User: The target is thioredoxin from Bacteroidota.

Target sequence: MNNTDNKIQEIDSLTLLQFYAEWCYPCKMMMPVVNTLKNKLENWLNVHQVDVDEEQNMAIQYRVRAVPTFVVLKNNQEVWRNSGVLSENQLEEQLKALRWQVV

Starting minibinder: SIYEYEAISEALKENGFSVEWVEEDGGYLVASKIRPDGIRVTFYIWRDGRYFIAAVVDGDNFAYYKATLDEVKELIREA

Folding the sequences together gives this model.
């Protein structure tokens, strides 16, 4: 929180939290999709992949009931979420729209 | 327990689902309905330890829930 002002290149940056589990087949389907977008949008997108069984406190904090669940943060505030699979195009278009949204 | 599966089946039927029990891999429920918007919703529900796993297919959306009995009933009501 106190260090966000020192990351000038990230004024309009987003953080994507991808909640997953090892027992979740649709989560495995989403891994290459997210990795592609992580690389394509690296200038303004930060990606954190969270195993709900290993990081239970994070899953509780964000009230994650389903996997995969995607949560987008801007300025450390949740601005969007989706539970279930998404196509690469659906996720990319959503991230681009959220990037310019006023928080 | 068998009583819990019966409760889930009753909740599914009360919410318009057609319900089938499949005797494979320890048994599981399969249920589906078509909503007024024309979208098919399918539940696959089985026990995993103290919890149920509900795999929910809702159109093109596919997600897994690890859920208590009450949480499964809530998912069914919300579908």
């Amino acid at each position: 929180m106190n260090n966000t002002d020192n990351k000038i290149q990230e004024i309009d940056s987003l953080t994507l939290l991808q909640f997953y589990a090892e027992w979740c087949y649709p989560c495995k389907m989403m891994m290459p999709v997210v990795n592609t977008l992580k690389n394509k949008l690296e200038n303004w997108l930060n990606v954190h992949q969270v195993d709900v069984d290993e990081e239970q406190n994070m899953a509780i904090q964000y009230r994650v009931r389903a996997v995969p669940t995607f949560v987008v943060l801007k300025n450390n505030q949740e601005v969007w979420r989706n539970s279930g699979v998404l196509s690469e195009n659906q996720l990319e278009e959503q991230l681009k729209a959220l990037r310019w949204q006023v928080v | 327990s068998i009583y819990e599966y019966e409760a889930i089946s009753e909740a599914l039927k009360e919410n318009g689902f057609s319900v089938e029990w499949v005797e494979e891999d320890g048994g599981y429920l399969v249920a589906s309905k078509i909503r007024p918007d024309g979208i098919r919703v399918t539940f696959y529900i089985w026990r995993d330890g103290r919890y149920f796993i509900a795999a929910v297919v809702d159109g093109d959306n596919f997600a897994y829930y690890k859920a208590t009995l009450d949480e499964v009933k809530e998912l069914i009501r919300e579908a």

Reply: Every structure and effect described here comes from a computed prediction of the interface, not from measurement.

User: What do Y64F and K66D do to the starting binder?

Reply: They are predicted to be very damaging. In the parent, the best design so far, Tyr64 on strand 5 rests against target Trp23, Cys24 and Pro26 and shares a backbone hydrogen bond with Val67. Binder Lys66 lies against target Trp23 and forms a salt bridge with target Asp53. The mutant cannot be placed reliably. Repulsion between the two aspartates is plausible, but neither mutation is isolated.

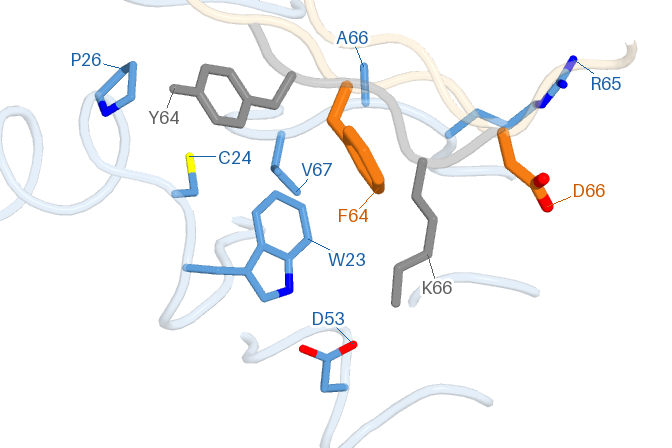
Y64F and K66D, with old side chains gray, new ones orange, and target residues including Trp23, Pro26 and Asp53 blue. Throughout, dashed lines are the polar contacts of just the one model drawn; the text follows the consensus of the predictions, so the two can differ.

User: What about A63T with E74A?

Reply: This mutant ranks far worse. Binder Ala63, on strand 5, only grazes target Ala66, Val67, Ser83 and Gly84, while Glu74, on helix 2, brushes target Arg65. No dependable complex is predicted, and such light contacts do not explain why.

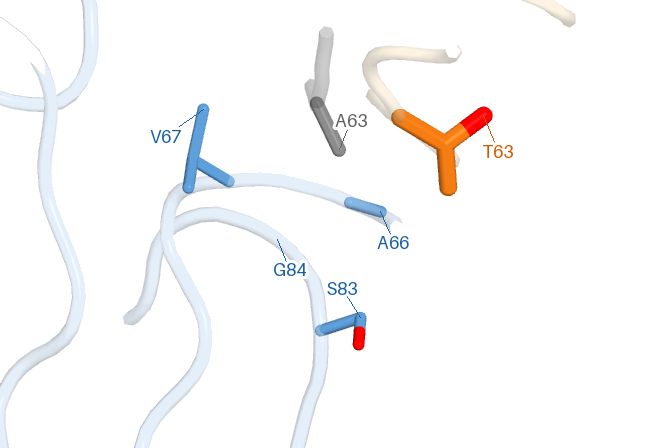
A63T beside target Ala66, Val67, Ser83 and Gly84.

User: And Y64R, E71R and L75S?

Reply: The modelled interaction gets much weaker, leaving the binder's placement uncertain. Its Tyr64 ring is lost, and Glu71 and Leu75, both on helix 2, had been just within reach of target Arg65. Added positive charge near that arginine may be unfavorable, though any of the three could be responsible.

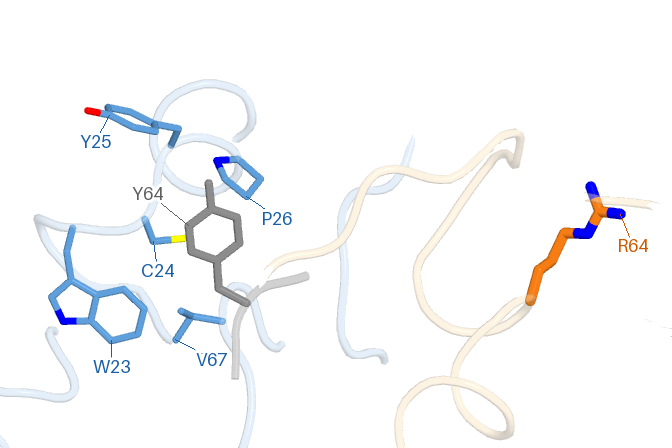
Y64R laid onto the parent's pose, near target Trp23, Cys24 and Pro26.

User: How does K66G with E71H fare?

Reply: It ranks far worse, with no reliable pose. Glycine removes the side chain that meets target Trp23 and Asp53, and may loosen the strand. That seems likelier to matter than changing the binder's peripheral Glu71.

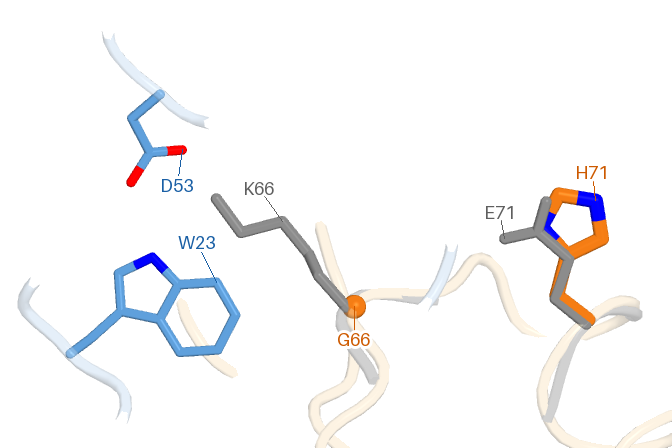
K66G and E71H laid onto the parent's pose, with target Trp23 and Asp53.

User: What happens with I53F and Y64A?

Reply: The modelled interaction gets much stronger, and this mutant becomes the parent. On binder strand 4, Phe53 contacts target Trp23, as isoleucine did. Binder Ala64 gives up contact with target Cys24 but keeps Trp23, Pro26 and the backbone bond to Val67. A small side chain may let the strand settle more comfortably against the target, although this pair alone cannot assign the credit.

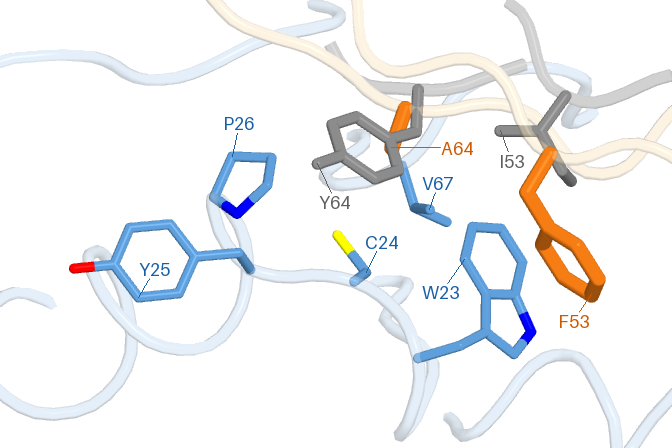
Y64A and I53F near target Trp23, Cys24, Pro26 and Val67.

User: On that parent, what do S1D, V22K and F53I do?

Reply: They are predicted to be tolerated, with little change, so the parent stays. Binder positions 1, in a loop, and 22, on strand 1, make no lasting target contact before or after. The restored Ile53 still meets target Trp23, while binder Ala64 loses target Pro26. Since phenylalanine appears dispensable, the preceding gain probably comes from Y64A.

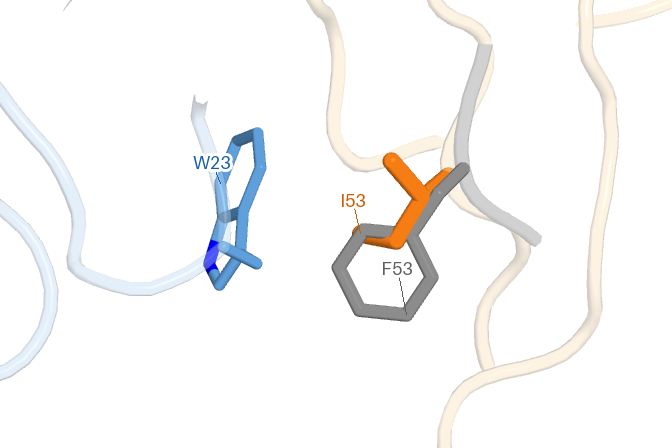
F53I beside target Trp23.

User: What if F53I comes with N61E and K66F?

Reply: The mutant ranks about the same and is not kept. On strand 5, binder Asn61 had hydrogen bonded to the backbone of target Ser83, whereas glutamate only skims Val85. Binder Phe66 loses the salt bridge but keeps target Trp23, adding contacts with target Arg65, Ala66 and Val67 and a backbone bond to Arg65.

Elsewhere, binder Trp46 reaches target Trp23, binder Phe62 trades target Tyr25 and Met29 for Cys24 and Pro68, and binder Ala64 loses target Pro26. The new contacts may offset the lost polar ones.

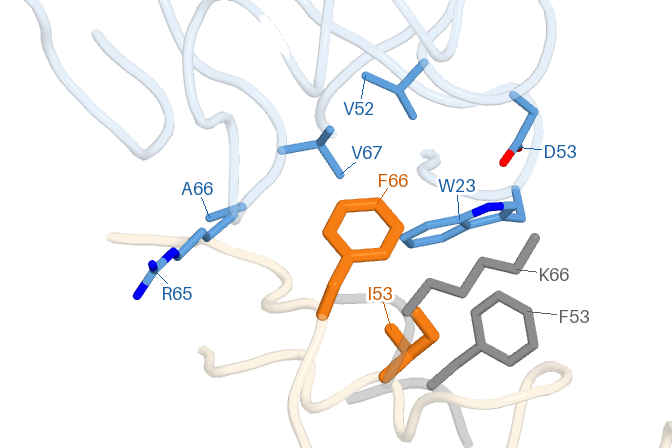
K66F and F53I among target Trp23, Asp53, Arg65, Ala66 and Val67.

User: How about N61L, F62K and L75W?

Reply: Together they are predicted to be very damaging, and no convincing complex emerges. The parent's Phe62, on strand 5, sits against target Tyr25, Pro26, Met29 and Val85 and pairs with the Val85 backbone. Lysine probably suits that hydrophobic patch poorly. However, leucine also removes the side-chain bond to target Ser83, and tryptophan adds bulk near target Arg65.

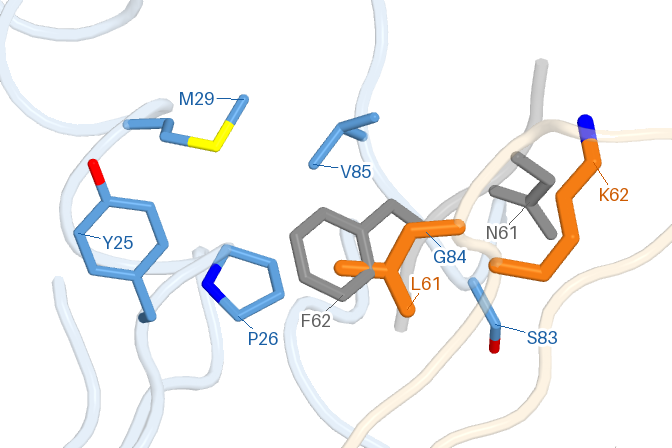
F62K and N61L near target Tyr25, Pro26, Met29, Ser83 and Val85.

User: And F62Y with Y65W?

Reply: This one ranks worse. Binder Tyr62 keeps most of the patch but loses target Tyr25, which binder Trp46 picks up. On strand 5, Tyr65 had lain against target Arg65 and Ala66, and tryptophan retains only Ala66. Binder Asn61 also loses its bond to target Ser83, suggesting that the larger side chains disturb the strand's fit.

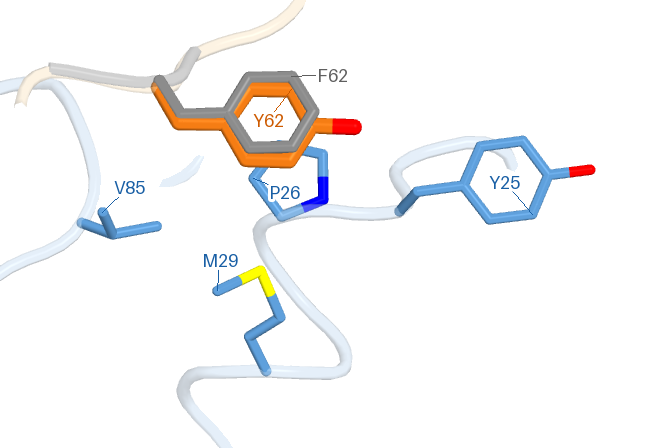
F62Y beside target Tyr25, Pro26, Met29 and Val85.

User: What do F53N, Y65V and K66N give?

Reply: A much weaker modelled interaction, with no trustworthy pose. Two side chains covering target Trp23 become short and polar, the charge paired with target Asp53 disappears, and the ring against target Arg65 and Ala66 is removed. The cost may be cumulative.

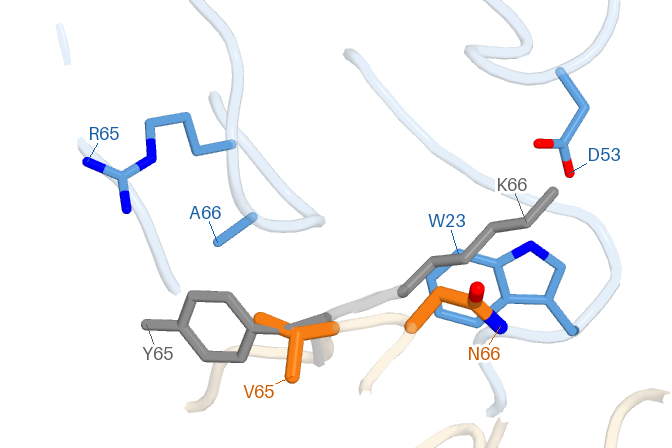
Y65V and K66N near target Trp23, Asp53, Arg65 and Ala66.

User: What about F62V with Y65W?

Reply: The pair is predicted to be damaging. Binder Val62 keeps target Pro26 and Val85, including the backbone bond, but no longer reaches Tyr25 or Met29. Binder Trp65 retains both of tyrosine's contacts here. Binder Asn61 gains a bond to target Val85, and binder Ala64 loses target Pro26. Poorer coverage of the patch is a plausible cause, though Y65W may contribute.

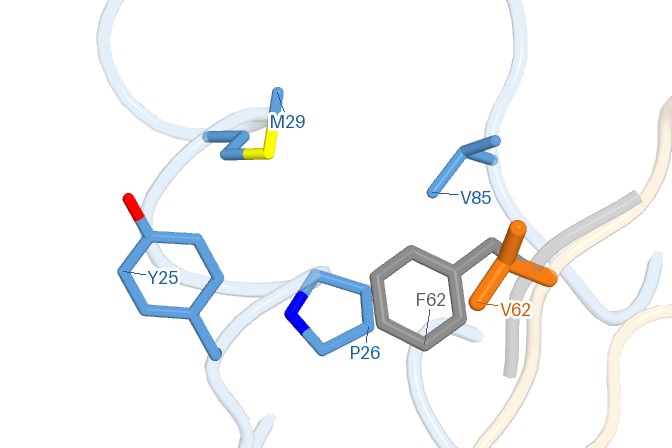
F62V beside target Tyr25, Pro26, Met29 and Val85.

User: How do K66T and E74V compare with the parent?

Reply: They rank far worse, and the binder's position becomes uncertain. In this parent, Glu74 forms a salt bridge with target Arg65, as Lys66 does with target Asp53. Both binder charges are removed, and threonine probably cannot supply the packing that phenylalanine offered at position 66.

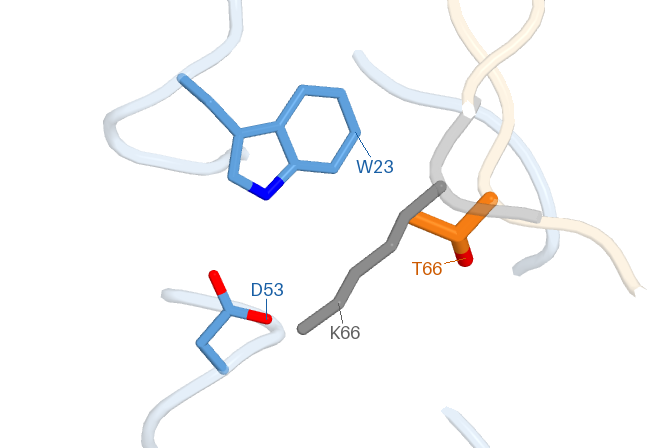
K66T beside target Trp23 and Asp53.

User: And F62M, A64Y and Y65L?

Reply: The modelled interaction gets far weaker, without a credible pose. Returning tyrosine to the space by target Trp23 and Pro26 probably undoes the benefit of alanine. Losing the binder's rings at 62, on the hydrophobic patch, and 65, by target Arg65, may add to the cost.

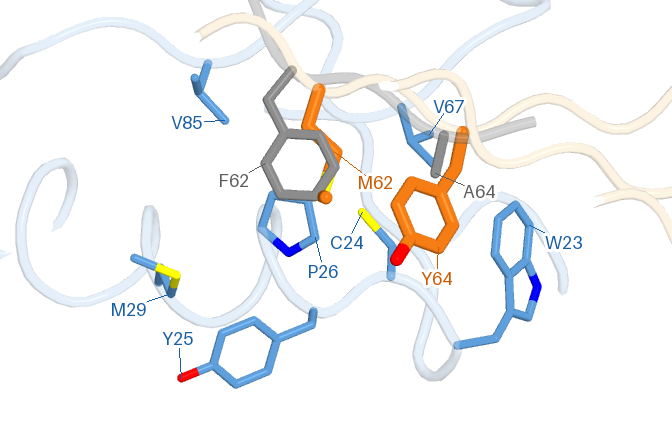
A64Y and F62M near target Trp23, Pro26, Met29 and Val85.

User: What does N61A do alone?

Reply: It is predicted to be very damaging. Binder Asn61 hydrogen bonds to the backbone of target Ser83, while alanine makes no persistent contact. The amide therefore seems to anchor this end of the strand. N61E was tolerated only in company, where K66F may have compensated.

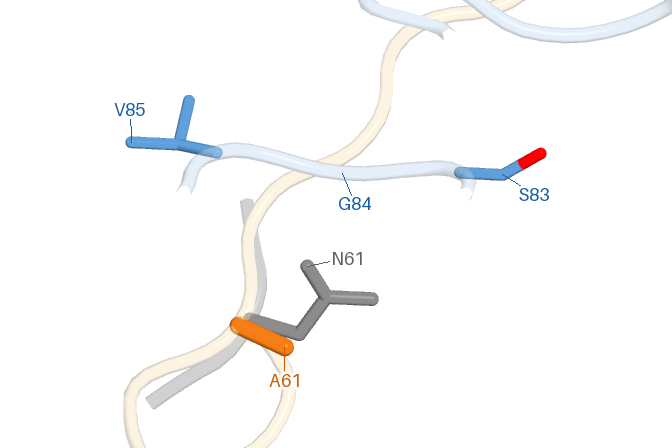
N61A beside target Ser83, Gly84 and Val85.

User: What about D60L with E74R?

Reply: That mutant ranks far worse. Binder loop position 60 only grazes target Val85 either way. Binder Arg74 loses glutamate's salt bridge with target Arg65, and binder Asn61 loses its bond to target Ser83. The charge reversal is the likelier cause, but changing the loop beside Asn61 could also matter.

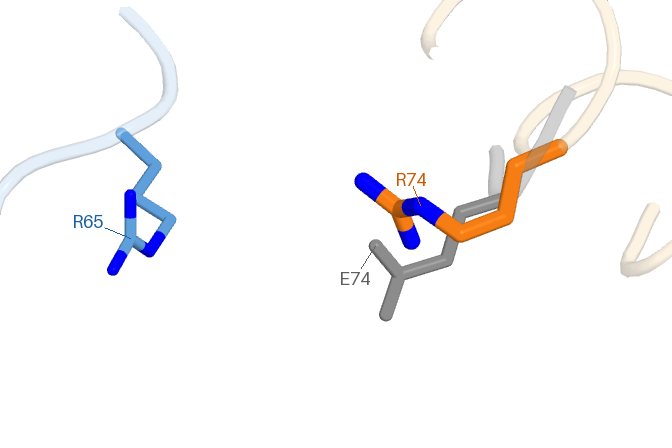
E74R with target Arg65.

User: What does A63M do alone?

Reply: It is predicted to be advantageous and is carried forward. Alanine made only glancing contacts, whereas binder Met63 nestles against target Ala66, Ser83 and Gly84. Binder Asn61 also gains a hydrogen bond to the backbone of target Val85. The flexible, unbranched side chain probably fills spare room between the target's loops.

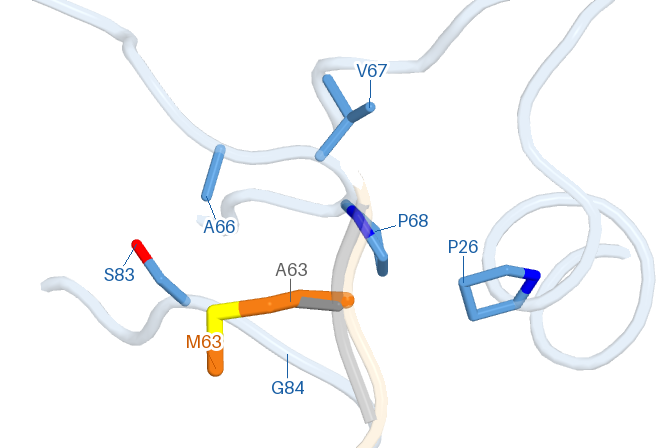
A63M among target residues including Ala66, Ser83 and Gly84.

User: How do V22K, D48Y and F53I fare?

Reply: The mutant ranks better and becomes the parent. On binder strand 3, Asp48 had no lasting contact, but tyrosine lies against target Trp23. Binder Ile53 keeps its own contact with that ring, and position 22 remains uninvolved. V22K and F53I appeared earlier in a neutral mutant, so the added aromatic packing from D48Y probably explains the gain.

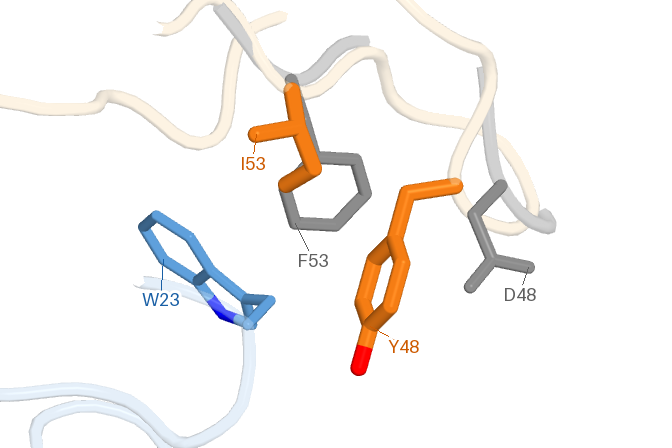
F53I and D48Y beside target Trp23.

User: And N61H?

Reply: The modelled interaction gets much weaker, so the parent stays. Binder Asn61 bonds to the backbone of both target Ser83 and Val85, while histidine merely brushes Ser83. Although polar, its ring apparently cannot reproduce the amide's geometry.

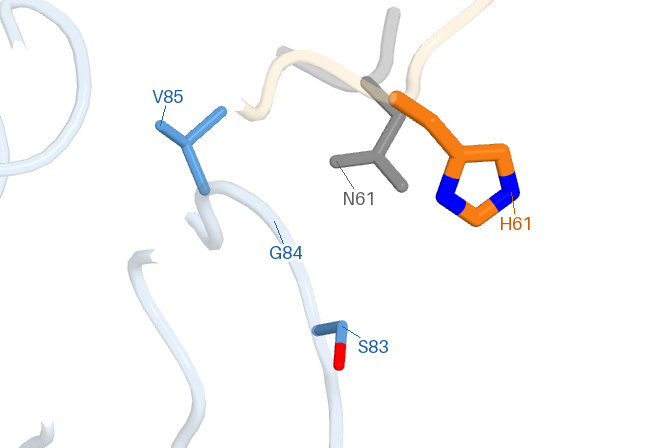
N61H beside target Ser83, Gly84 and Val85.

User: Which design is best overall, and what does this target want from a binder?

Reply: The best carries V22K, D48Y, A63M and Y64A. It ranks far better than the start, with a confidently predicted interface.

Its sequence: SIYEYEAISEALKENGFSVEWKEEDGGYLVASKIRPDGIRVTFYIWRYGRYFIAAVVDGDNFMAYKATLDEVKELIREA

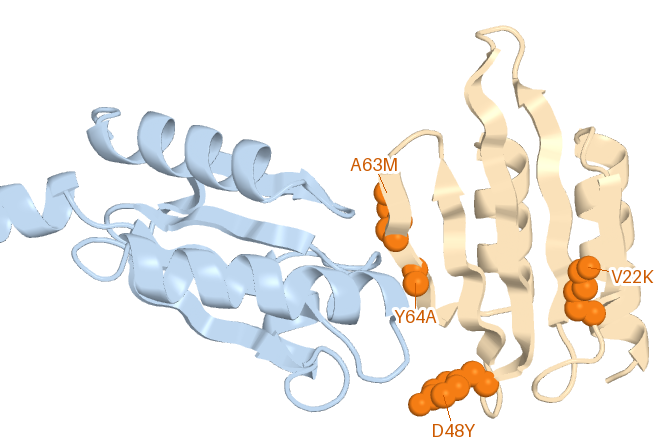
The final complex, with the target pale blue, the binder pale orange and side chains that differ from the start as orange spheres.

The predictions favor a binder strand whose backbone pairs with target Val85 and Val67 through positions 62 and 64. Along it, they favor Asn61 for hydrogen bonds to the target's backbone, Phe62 for the hydrophobic patch around target Pro26, Met63 to fill space between loops, and a small residue, alanine, at 64. Binder Tyr65 covers target Arg65 and Ala66, though it is never changed alone.

Around target Trp23, they favor tyrosine at binder position 48, isoleucine or phenylalanine at 53, and lysine at 66, which also pairs with target Asp53. Phenylalanine at 66 is tolerated in one combination. An acidic residue at binder position 74 appears to suit target Arg65.

The clearest things to avoid in the binder are alanine or histidine at 61 and bulk at 64. With less certainty, because those mutations come in groups, the predictions also disfavor replacing Phe62, putting short or acidic side chains at 66, and removing or reversing the charge of Glu74.